# Shaping an antibody to a helical face of Csm2

A tyrosine flanked by lysines and arginines marks one helical face of the CRISPR system Cms protein Csm2 from Chloroflexota. That face was the target of the antibody Fv followed here. All structures and binding effects were estimated by computation and would still have to be checked by experiment.

Target sequence, possibly one domain of the protein: MGAVIRKRKINKGGRMSTVKEIMNADSSGKEMVTFSDAKGKELARDLKRSQIRNIFAEARKIESEWGMSSSAAMRSLNMLKPKLAYQAKRHKEVEPLRLVLVEAIDEVGNAKTEGEREQKFQRFMDLFESILAYHRFHGGN

Starting Fv: VH: QVQLQESGPGLVEPSGTLSLTCAVSGGSISDDYALTWVRQTPGTGLEWIGEIFLDKPANYNPSLKSRVTISVDKSKNQFSLKLSSVIAADTAAYYCARSSFSKPFEYYWGQGTLVTVSS VL: DIQMTQSPSSLSASVGDRVSITCRASQNDRNLFNWYQQKPGKAPKLLINAAFILQSGVPSRVSGSGSGTDFTLTISSLQSEDFATYYCQQIFLHSETFGQGTKVEIK

This is the structural model for those sequences.
């Protein structure tokens, strides 16, 4: 149960930071890296390099749009949610990535000020880029 | 623009097989689209029957899964529904639909066709 | 498996009224919630994608809100053309489910 199991089958509620915690509290980026390492390994099993790169390219376009108009970029970010749902419906291996990204997108949208929203959008991009890097590190094909 | 049209017999005998075809015009069938069947009665409202993406196994409503088959004929730009061992409760308006989440988002429905299960 | 409850089953309202229709899912799977309008003899028409995204040609008096398990369609000032039956839809990885429908009658 609790004390005897410290590495072996680890889904210990509360020990791995949630996406919400990473988006709102992880000032050092330590929790993001730990999360992204595990998620990247999970995704590497079935998600192809081209699939994750194509989704990341959409996020880069939104990032570019943010510099021109944050309101237009936020609309584009929200539209990524239905696109991800459809992609996951066609390609089941996308689903673990979709769940992370949708939760992160929701945290960006929950920001109370424009400054906070921009900060959280940068966190979203950092998280996604970190996952992309660990997907490749873990042999994503 | 894109149009979907259901066709097939409007009357099917109990225990027989309901067989419908959806023809797509003004657009194509490709792996980017979900090809869907939905039915409706005044008493039960809309009921999703199943969906198929090109070259992938279909997904079916669990309540119908043992009796339903959805298939695609890409060369005819058509997809089909077969429902075997029909009963009176299968009497409904049957709709086909094609949907995509690409830009722009596309949802197209057929006009619907009534199928009656009666002796 | 996944249960959805749409309420009310019917409502009557006057032109200009604000009406709300709700859908509740049994659990939060972060799936899409859509809203459809259907008029007699016609195919359903998608109004709202992903809880709040208004489809092209849908008037601004129609809106969607909610997250998690509770979702709401609101018509802020009912018009005569809003007489119809409304359905929520949840899209799952391997299936879809429609709510039971809400008939909106205009006096």
């Amino acid at each position: 149960m609790g004390a005897v199991i410290r590495k072996r089958k680890i889904n210990k509620g509360g020990r791995m930071s949630t996406v919400k915690e990473i988006m709102n509290a992880d000032s050092s980026g330590k929790e993001m890296v730990t999360f992204s390492d595990a998620k990247g390994k999970e995704l590497a099993r079935d998600l192809k390099r081209s699939q994750i790169r194509n989704i990341f390219a959409e996020a880069r376009k939104i990032e570019s749009e943010w510099g021109m108009s944050s309101s237009a970029a936020m609309r584009s970010l929200n539209m990524l949610k239905p696109k991800l749902a459809y992609q996951a419906k066609r390609h089941k291996e996308v689903e673990p990535l979709r769940l992370v990204l949708v939760e992160a997108i929701d945290e960006v949208g929950n920001a109370k000020t424009e400054g906070e929203r921009e900060q959280k959008f940068q966190r979203f991009m950092d998280l996604f880029e970190s996952i992309l890097a660990y997907h490749r590190f873990h042999g994503g094909n | 623009q894109v149009q979907l049209q259901e066709s097939g017999p409007g009357l099917v005998e109990p225990s027989g097989t309901l067989s419908l075809t959806c023809a797509v015009s003004g657009g194509s069938i490709s792996d980017d689209y979900a090809l869907t069947w939905v039915r409706q009665t005044p008493g039960t409202g809309l009921e999703w029957i199943g969906e198929i993406f090109l070259d992938k196994p279909a997904n079916y409503n669990p309540s119908l899964k043992s009796r339903v088959t959805i298939s695609v004929d890409k060369s005819k730009n058509q997809f089909s529904l077969k429902l075997s061992s029909v009963i009176a409760a299968d009497t409904a308006a049957y709709y086909c639909a094609r949907s995509s989440f690409s830009k722009p988002f596309e949802y197209y429905w057929g006009q619907g066709t009534l199928v009656t299960v009666s002796s | 498996d996944i249960q959805m409850t749409q309420s009310p089953s019917s409502l009557s309202a006057s032109v200009g009224d604000r009406v709300s229709i709700t859908c509740r899912a049994s659990q939060n799977d972060r799936n899409l919630f859509n809203w459809y309008q259907q008029k007699p003899g016609k195919a359903p028409k998608l109004l709202i994608n992903a809880a709040f995204i208004l489809q092209s040609g849908v008037p601004s008096r129609v809106s969607g809100s909610g997250s998690g398990t509770d979702f709401t369609l609101t018509i802020s000032s009912l018009q005569s053309e809003d007489f119809a039956t409304y359905y929520c839809q949840q899209i799952f990885l391997h299936s879809e489910t429609f709510g039971q429908g809400t008939k909106v009658e205009i006096k």

Antibody residues carry the label HC (heavy chain) or LC (light chain) and are numbered sequentially along each chain, without an antibody numbering scheme. Unlabelled residues belong to the target.

In the starting model, HC F53 lay against Y86, K89 and R90, while HC E51 formed a salt bridge with K89 and HC D32 with R90. The light chain stretched from N78 to E103, where LC R30 made another salt bridge. Each candidate was built from, and compared with, the best design so far, called the reference.

## Candidate 1: CDR-L2

LC A50->L, LC F52->Y and LC I53->Y were predicted to weaken binding greatly. The original residues had grazed P82, rested against N78 and covered M79, respectively. All three replacements were larger and may have crowded the helix, but the candidate could not be placed reliably enough to tell.

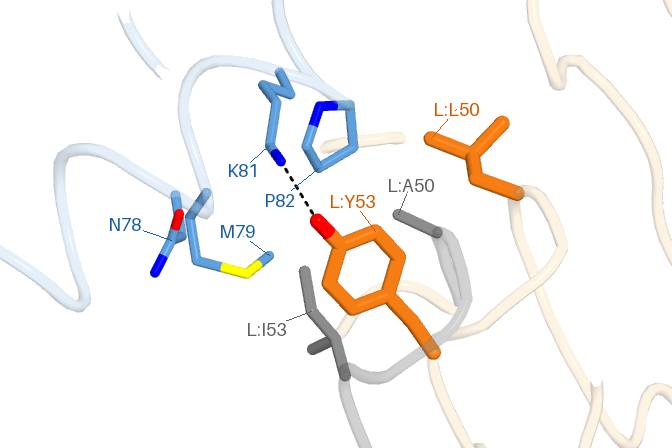
LC I53->Y and LC A50->L near N78, M79, K81 and P82, with old side chains in gray, new ones in orange and target residues in blue. Throughout, dashed lines are the polar contacts of just the one model drawn; only those that persist from model to model count as bonds in the text.

## Candidate 2: All three heavy-chain loops

For HC D31->K, HC E51->L, HC K56->D and HC S99->D, the predicted effect was strongly negative. No dependable binding geometry emerged. Leucine could not reproduce the salt bridge from HC E51 to K89, a plausible cost, although the charge changes near R90, H91 and Y86 may also have contributed.

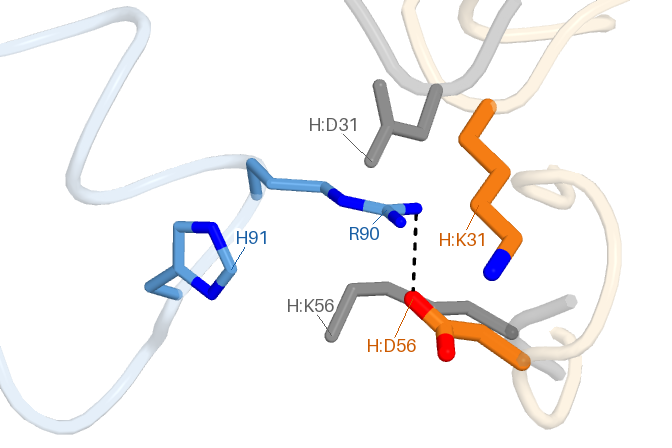
HC D31->K and HC K56->D beside R90 and H91.

## Candidate 3: CDR-H3 and CDR-L3

Together, HC S99->T, HC P104->G and LC H94->Y were predicted to strengthen binding, and this candidate became the reference. The threonine, like the serine, only brushed Y86, and the tyrosine took over the histidine's contact with K92. The glycine came just within reach of P82. Neighboring HC F105 gained contact with K89, while LC L32 left A85. Removing the proline may have let CDR-H3 settle differently, but no substitution was tested alone.

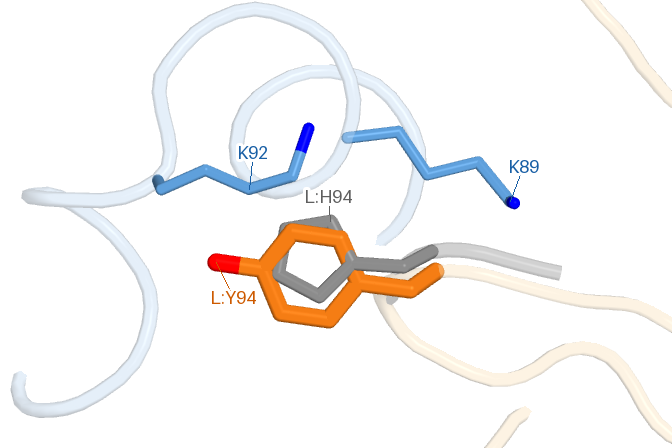
LC H94->Y with K89 and K92.

## Candidate 4: CDR-H3 and CDR-L1

Pairing HC T99->S with LC D29->L had a large negative predicted effect. Light contacts with Y86, and with R98 and L99, faded. LC F92 reached L99, but LC R30 lost its backbone hydrogen bond to R98, LC N49 left P82 and LC I91 left K89. Such scattered losses suggested a shift in how the light chain sat.

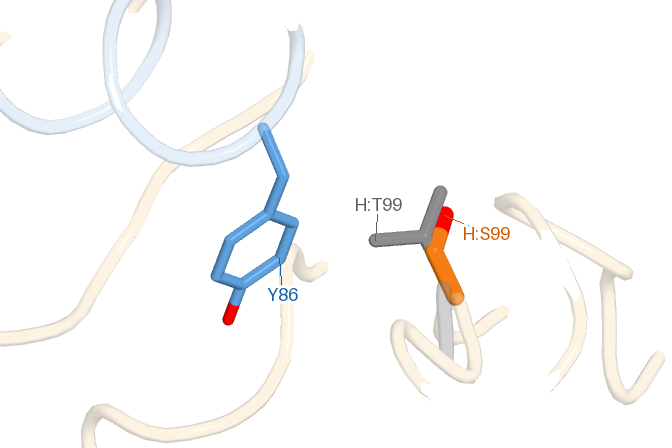
HC T99->S beside Y86.

## Candidate 5: CDR-H2

Binding was predicted to weaken sharply with HC E51->I, HC F53->V and HC K56->Q. In the reference, these residues supplied the K89 salt bridge, an aromatic surface across Y86, K89 and R90, and a hydrogen bond to the R90 backbone. The new complex was too uncertain to interpret, but losing both the acid and the ring probably left K89 poorly accommodated.

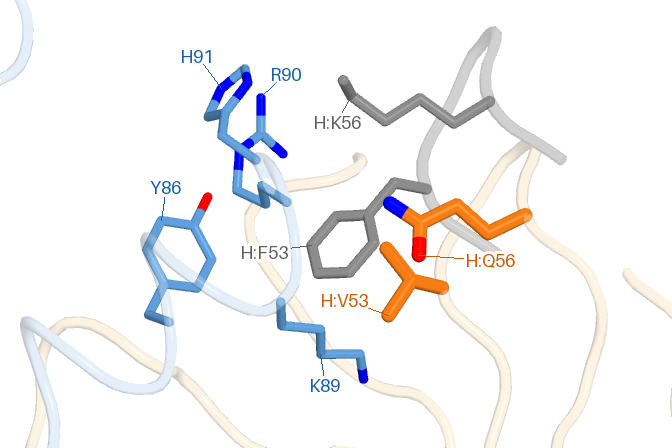
HC F53->V and HC K56->Q among Y86, K89, R90 and H91.

## Candidate 6: CDR-L1 and CDR-L3

The predicted effect of LC R30->E, LC F92->L, LC Y94->H and LC S95->G was negative. LC R30 had formed salt bridges with E103 and D106. Glutamate kept the backbone bond to R98 and touched L99, but gave up those bridges and brought a like charge near D106, a likely penalty. The substituted CDR-L3 residues retained their contacts with K89 and K92. Elsewhere, LC L32 regained A85 and HC E51 lost its close fit against K89.

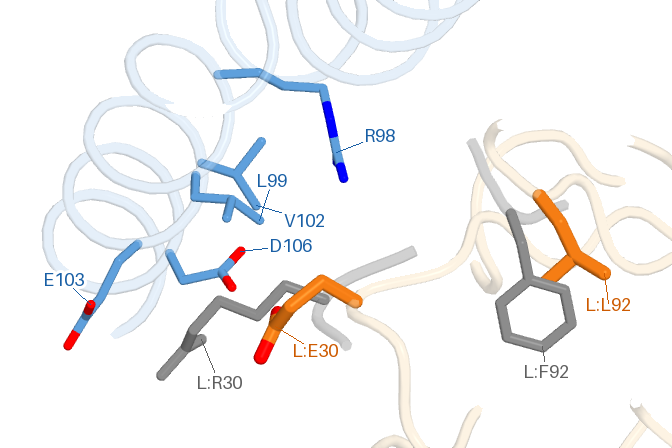
LC R30->E and LC F92->L, shown with R98, L99, V102, E103 and D106.

## Candidate 7: CDR-H1 and CDR-L2

HC Y33->F with LC F52->S left predicted binding essentially unchanged, so the reference was retained. A backbone hydrogen bond from HC Y33 to Y86 gave way to a glancing contact, and the serine did not reach N78 as the phenylalanine had. Neither interaction appeared essential.

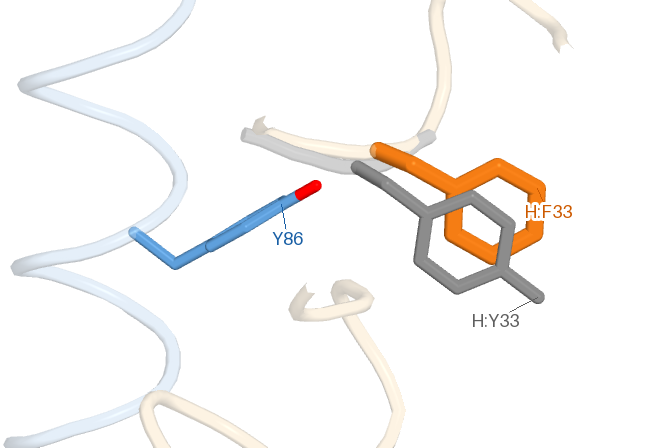
HC Y33->F next to Y86.

## Candidate 8: Four loops across both chains

HC D32->E, HC F101->G, LC N31->Q and LC L93->P had a positive predicted effect and were carried forward as the new reference. The glutamate kept the backbone bond to Y86 but not the R90 salt bridge. The glycine gave up most contact with Y86, the glutamine drifted from R98, and the proline held K92 and E95 but not A88.

These local losses did not explain the improvement. It may have come from adjustments elsewhere: HC K56 gained a hydrogen bond to H91, LC R30 met L99, and LC L32 returned to A85.

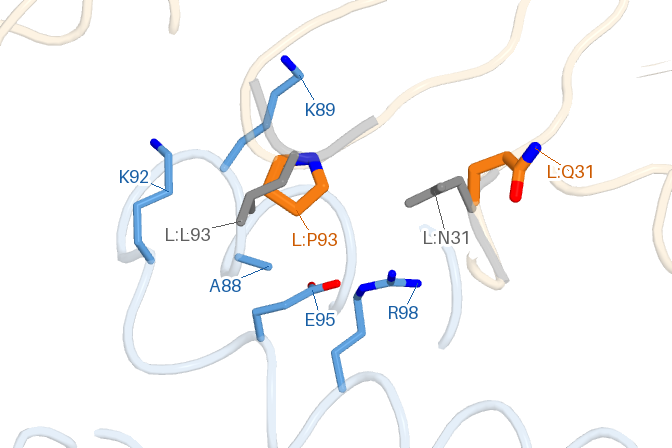
LC L93->P and LC N31->Q with A88, K89, K92, E95 and R98.

## Candidate 9: CDR-L1 and CDR-L3

LC R30->H and LC Y94->T were predicted to weaken binding. Histidine preserved the contacts with R98 and L99 but lost V102 and the E103 salt bridge, as might be expected of a shorter, mostly neutral side chain. Threonine abandoned K92 and only skimmed K89, and LC L32 slipped off A85. As in candidate 6, LC R30 and LC Y94 changed together, so their contributions could not be separated.

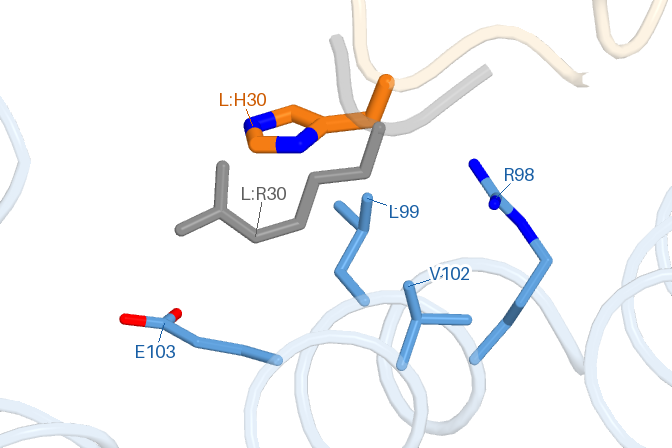
LC R30->H facing R98, L99, V102 and E103.

## Candidate 10: CDR-H3, CDR-L1 and CDR-L3

With HC G101->I, LC D29->Y and LC F92->Y, the predicted effect was negative. The isoleucine added contact with K83 and Y86, LC Y29 reached V4 near the target's N terminus, and LC P93 met A88. Both new tyrosines kept the backbone bonds at their positions, to R98 and K89. However, HC T99 lost its hydrogen bond to Y86 and LC S95 its backbone bond to K89. The extra bulk may have displaced polar contacts worth more than it added.

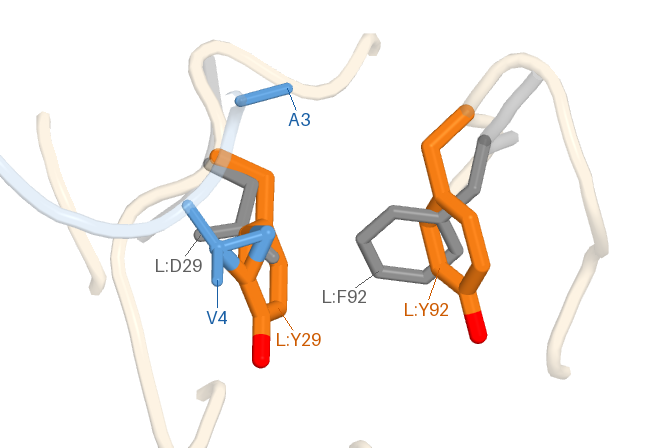
LC D29->Y and LC F92->Y, shown with A3 and V4.

## Candidate 11: CDR-H2 and CDR-L1

HC F53->I and LC L32->P were predicted to weaken binding substantially. The phenylalanine had spanned Y86, K89 and R90, whereas isoleucine reached only R90. The proline kept A85 but lost P82. LC R30 gained a salt bridge with D106 while leaving L99, and HC D31 lost its bridge with R90. Thinner nonpolar coverage of the helix by both chains was a likely cause.

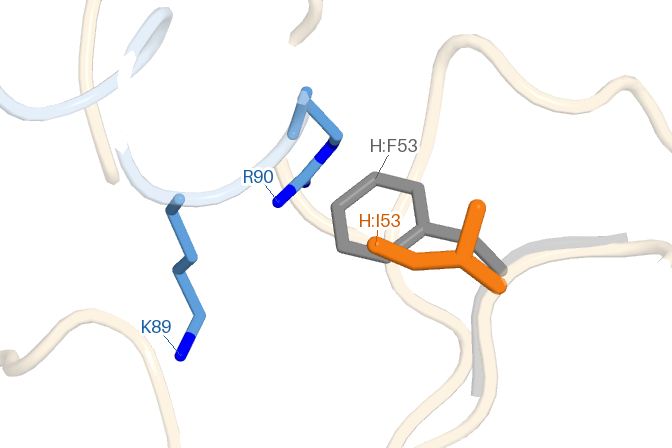
HC F53->I near K89 and R90, with the old binder superimposed on the new pose.

## Candidate 12: CDR-H2, CDR-H3 and CDR-L3

A strongly negative effect was predicted for HC K56->E, HC F105->D and LC P93->E. The lysine had hydrogen-bonded to H91 and the R90 backbone, the phenylalanine had covered A85, Y86 and K89, and the proline had adjoined K92 and E95. No trustworthy pose was found. Although the site was rich in basic residues, these acids may have been misplaced, with one replacing a nonpolar contact and another potentially facing E95.

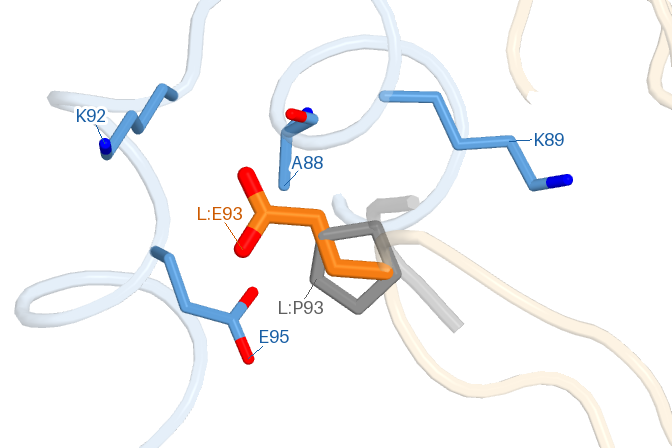
LC P93->E amid A88, K89, K92 and E95.

## Candidate 13: CDR-H3, the light-chain framework and CDR-L3

The combination of HC G101->K, LC N49->R and LC S95->D was predicted to weaken binding severely. The lysine lay against Y86 but brought positive charge close to R90. The arginine traded P82 for M79 and approached R75, while the aspartate lost the backbone bond to K89. Repulsion probably contributed, and a new salt bridge from LC R30 to D106 did not compensate.

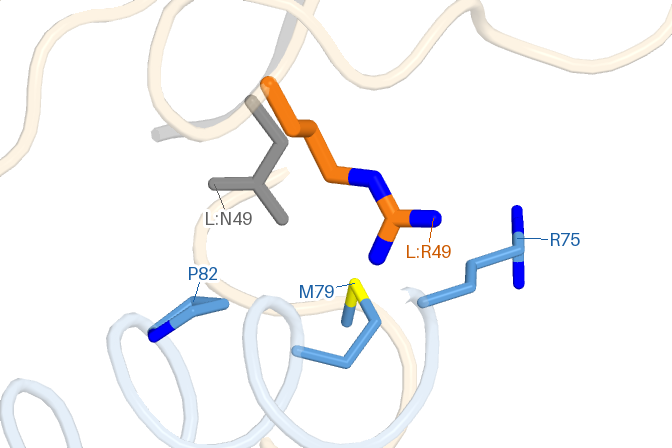
LC N49->R near R75, M79 and P82.

## Candidate 14: CDR-H1 and CDR-L3

For HC D31->K and LC P93->L, the predicted effect was neutral, and the reference stood. The lysine kept the backbone bond to R90 without the salt bridge, and the leucine recovered contact with A88. HC K56 lost its bond to H91, LC S95 its bond to K89, and LC R30 its contact with V102. Gains and losses may have cancelled, but the result suggested that HC D31->K alone had not caused the drop in candidate 2.

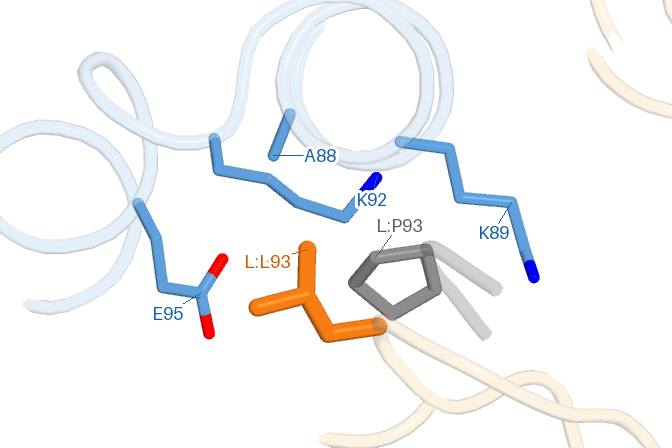
LC P93->L alongside A88, K89, K92 and E95.

## Candidate 15: CDR-H3, CDR-L1 and CDR-L2

HC S102->T, HC F105->I, LC Q31->F and LC I53->P produced a large negative predicted effect. The threonine retained only a faint contact with K83, the isoleucine held A85 and Y86 but not K89, and the proline withdrew from N78 and M79. Contacts from LC R30 to V102, LC N49 to P82 and LC S95 to K89 also vanished. The new phenylalanine met R98, apparently too little to offset losses all along the site.

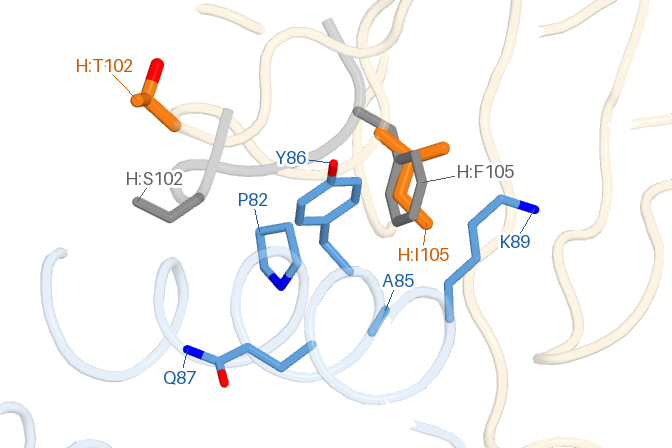
HC F105->I and HC S102->T with P82, A85, Y86, Q87 and K89.

## Candidate 16: CDR-H1 and CDR-H3

HC Y33->V and HC S102->D were predicted to strengthen binding, making this candidate the reference. The valine, like the tyrosine, only grazed Y86. Where serine had brushed the helix, aspartate rested against Y86 and made a backbone hydrogen bond to Q87. HC G101 gained a backbone bond to Y86, and HC E32 and HC K56 closed against R90. An acid plausibly suited the basic surroundings, although it formed no salt bridge and the valine may have shared the credit.

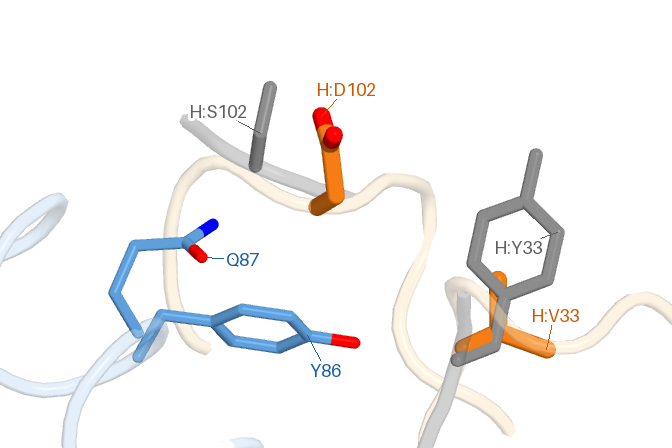
HC S102->D and HC Y33->V beside Y86 and Q87.

## The resulting design

Candidate 16 was the best overall, combining the substitutions of candidates 3, 8 and 16. Its interface was modelled with confidence, and it was predicted to bind much more strongly than the starting Fv.

Final Fv: VH: QVQLQESGPGLVEPSGTLSLTCAVSGGSISDEVALTWVRQTPGTGLEWIGEIFLDKPANYNPSLKSRVTISVDKSKNQFSLKLSSVIAADTAAYYCARTSGDKGFEYYWGQGTLVTVSS VL: DIQMTQSPSSLSASVGDRVSITCRASQNDRQLFNWYQQKPGKAPKLLINAAFILQSGVPSRVSGSGSGTDFTLTISSLQSEDFATYYCQQIFPYSETFGQGTKVEIK

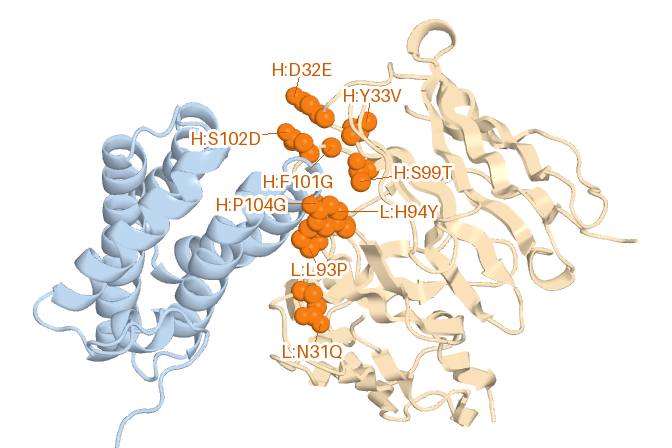
The whole final complex, with the target in pale blue, the binder in pale orange and side chains that differ from the start as orange spheres.

## What the target asked of a binder

The modelled interface centered on Y86, K89 and R90. The predictions favored aromatic rings at HC F53 and HC F105 to cover Y86 and the hydrocarbon stem of K89, with acids at HC E51 and LC E96 meeting that lysine's charge. Around Y86 and Q87, they favored the compact set of HC T99, HC G101 and HC D102, which supplied hydrogen bonds. HC K56 engaged R90 and H91, whereas the salt bridge from HC D31 to R90 appeared dispensable.

On the light chain, the favored designs kept a long cation at LC R30 to reach E103, a tyrosine at LC Y94 against K92, and nonpolar side chains at LC L32 and LC I53 along the stretch from N78 to A85. LC F52 seemed more tolerant of change.

The predictions disfavored removing the central rings or the HC E51 acid, enlarging several CDR-L2 residues at once, placing an acid near D106, and adding cations at HC 101 and LC 49, near R90 and R75. Because every candidate combined substitutions, these preferences remained inferences. Overall, they favored matching each charge to its immediate neighbors and preserving the hydrogen bonds around Y86 over simply adding bulk.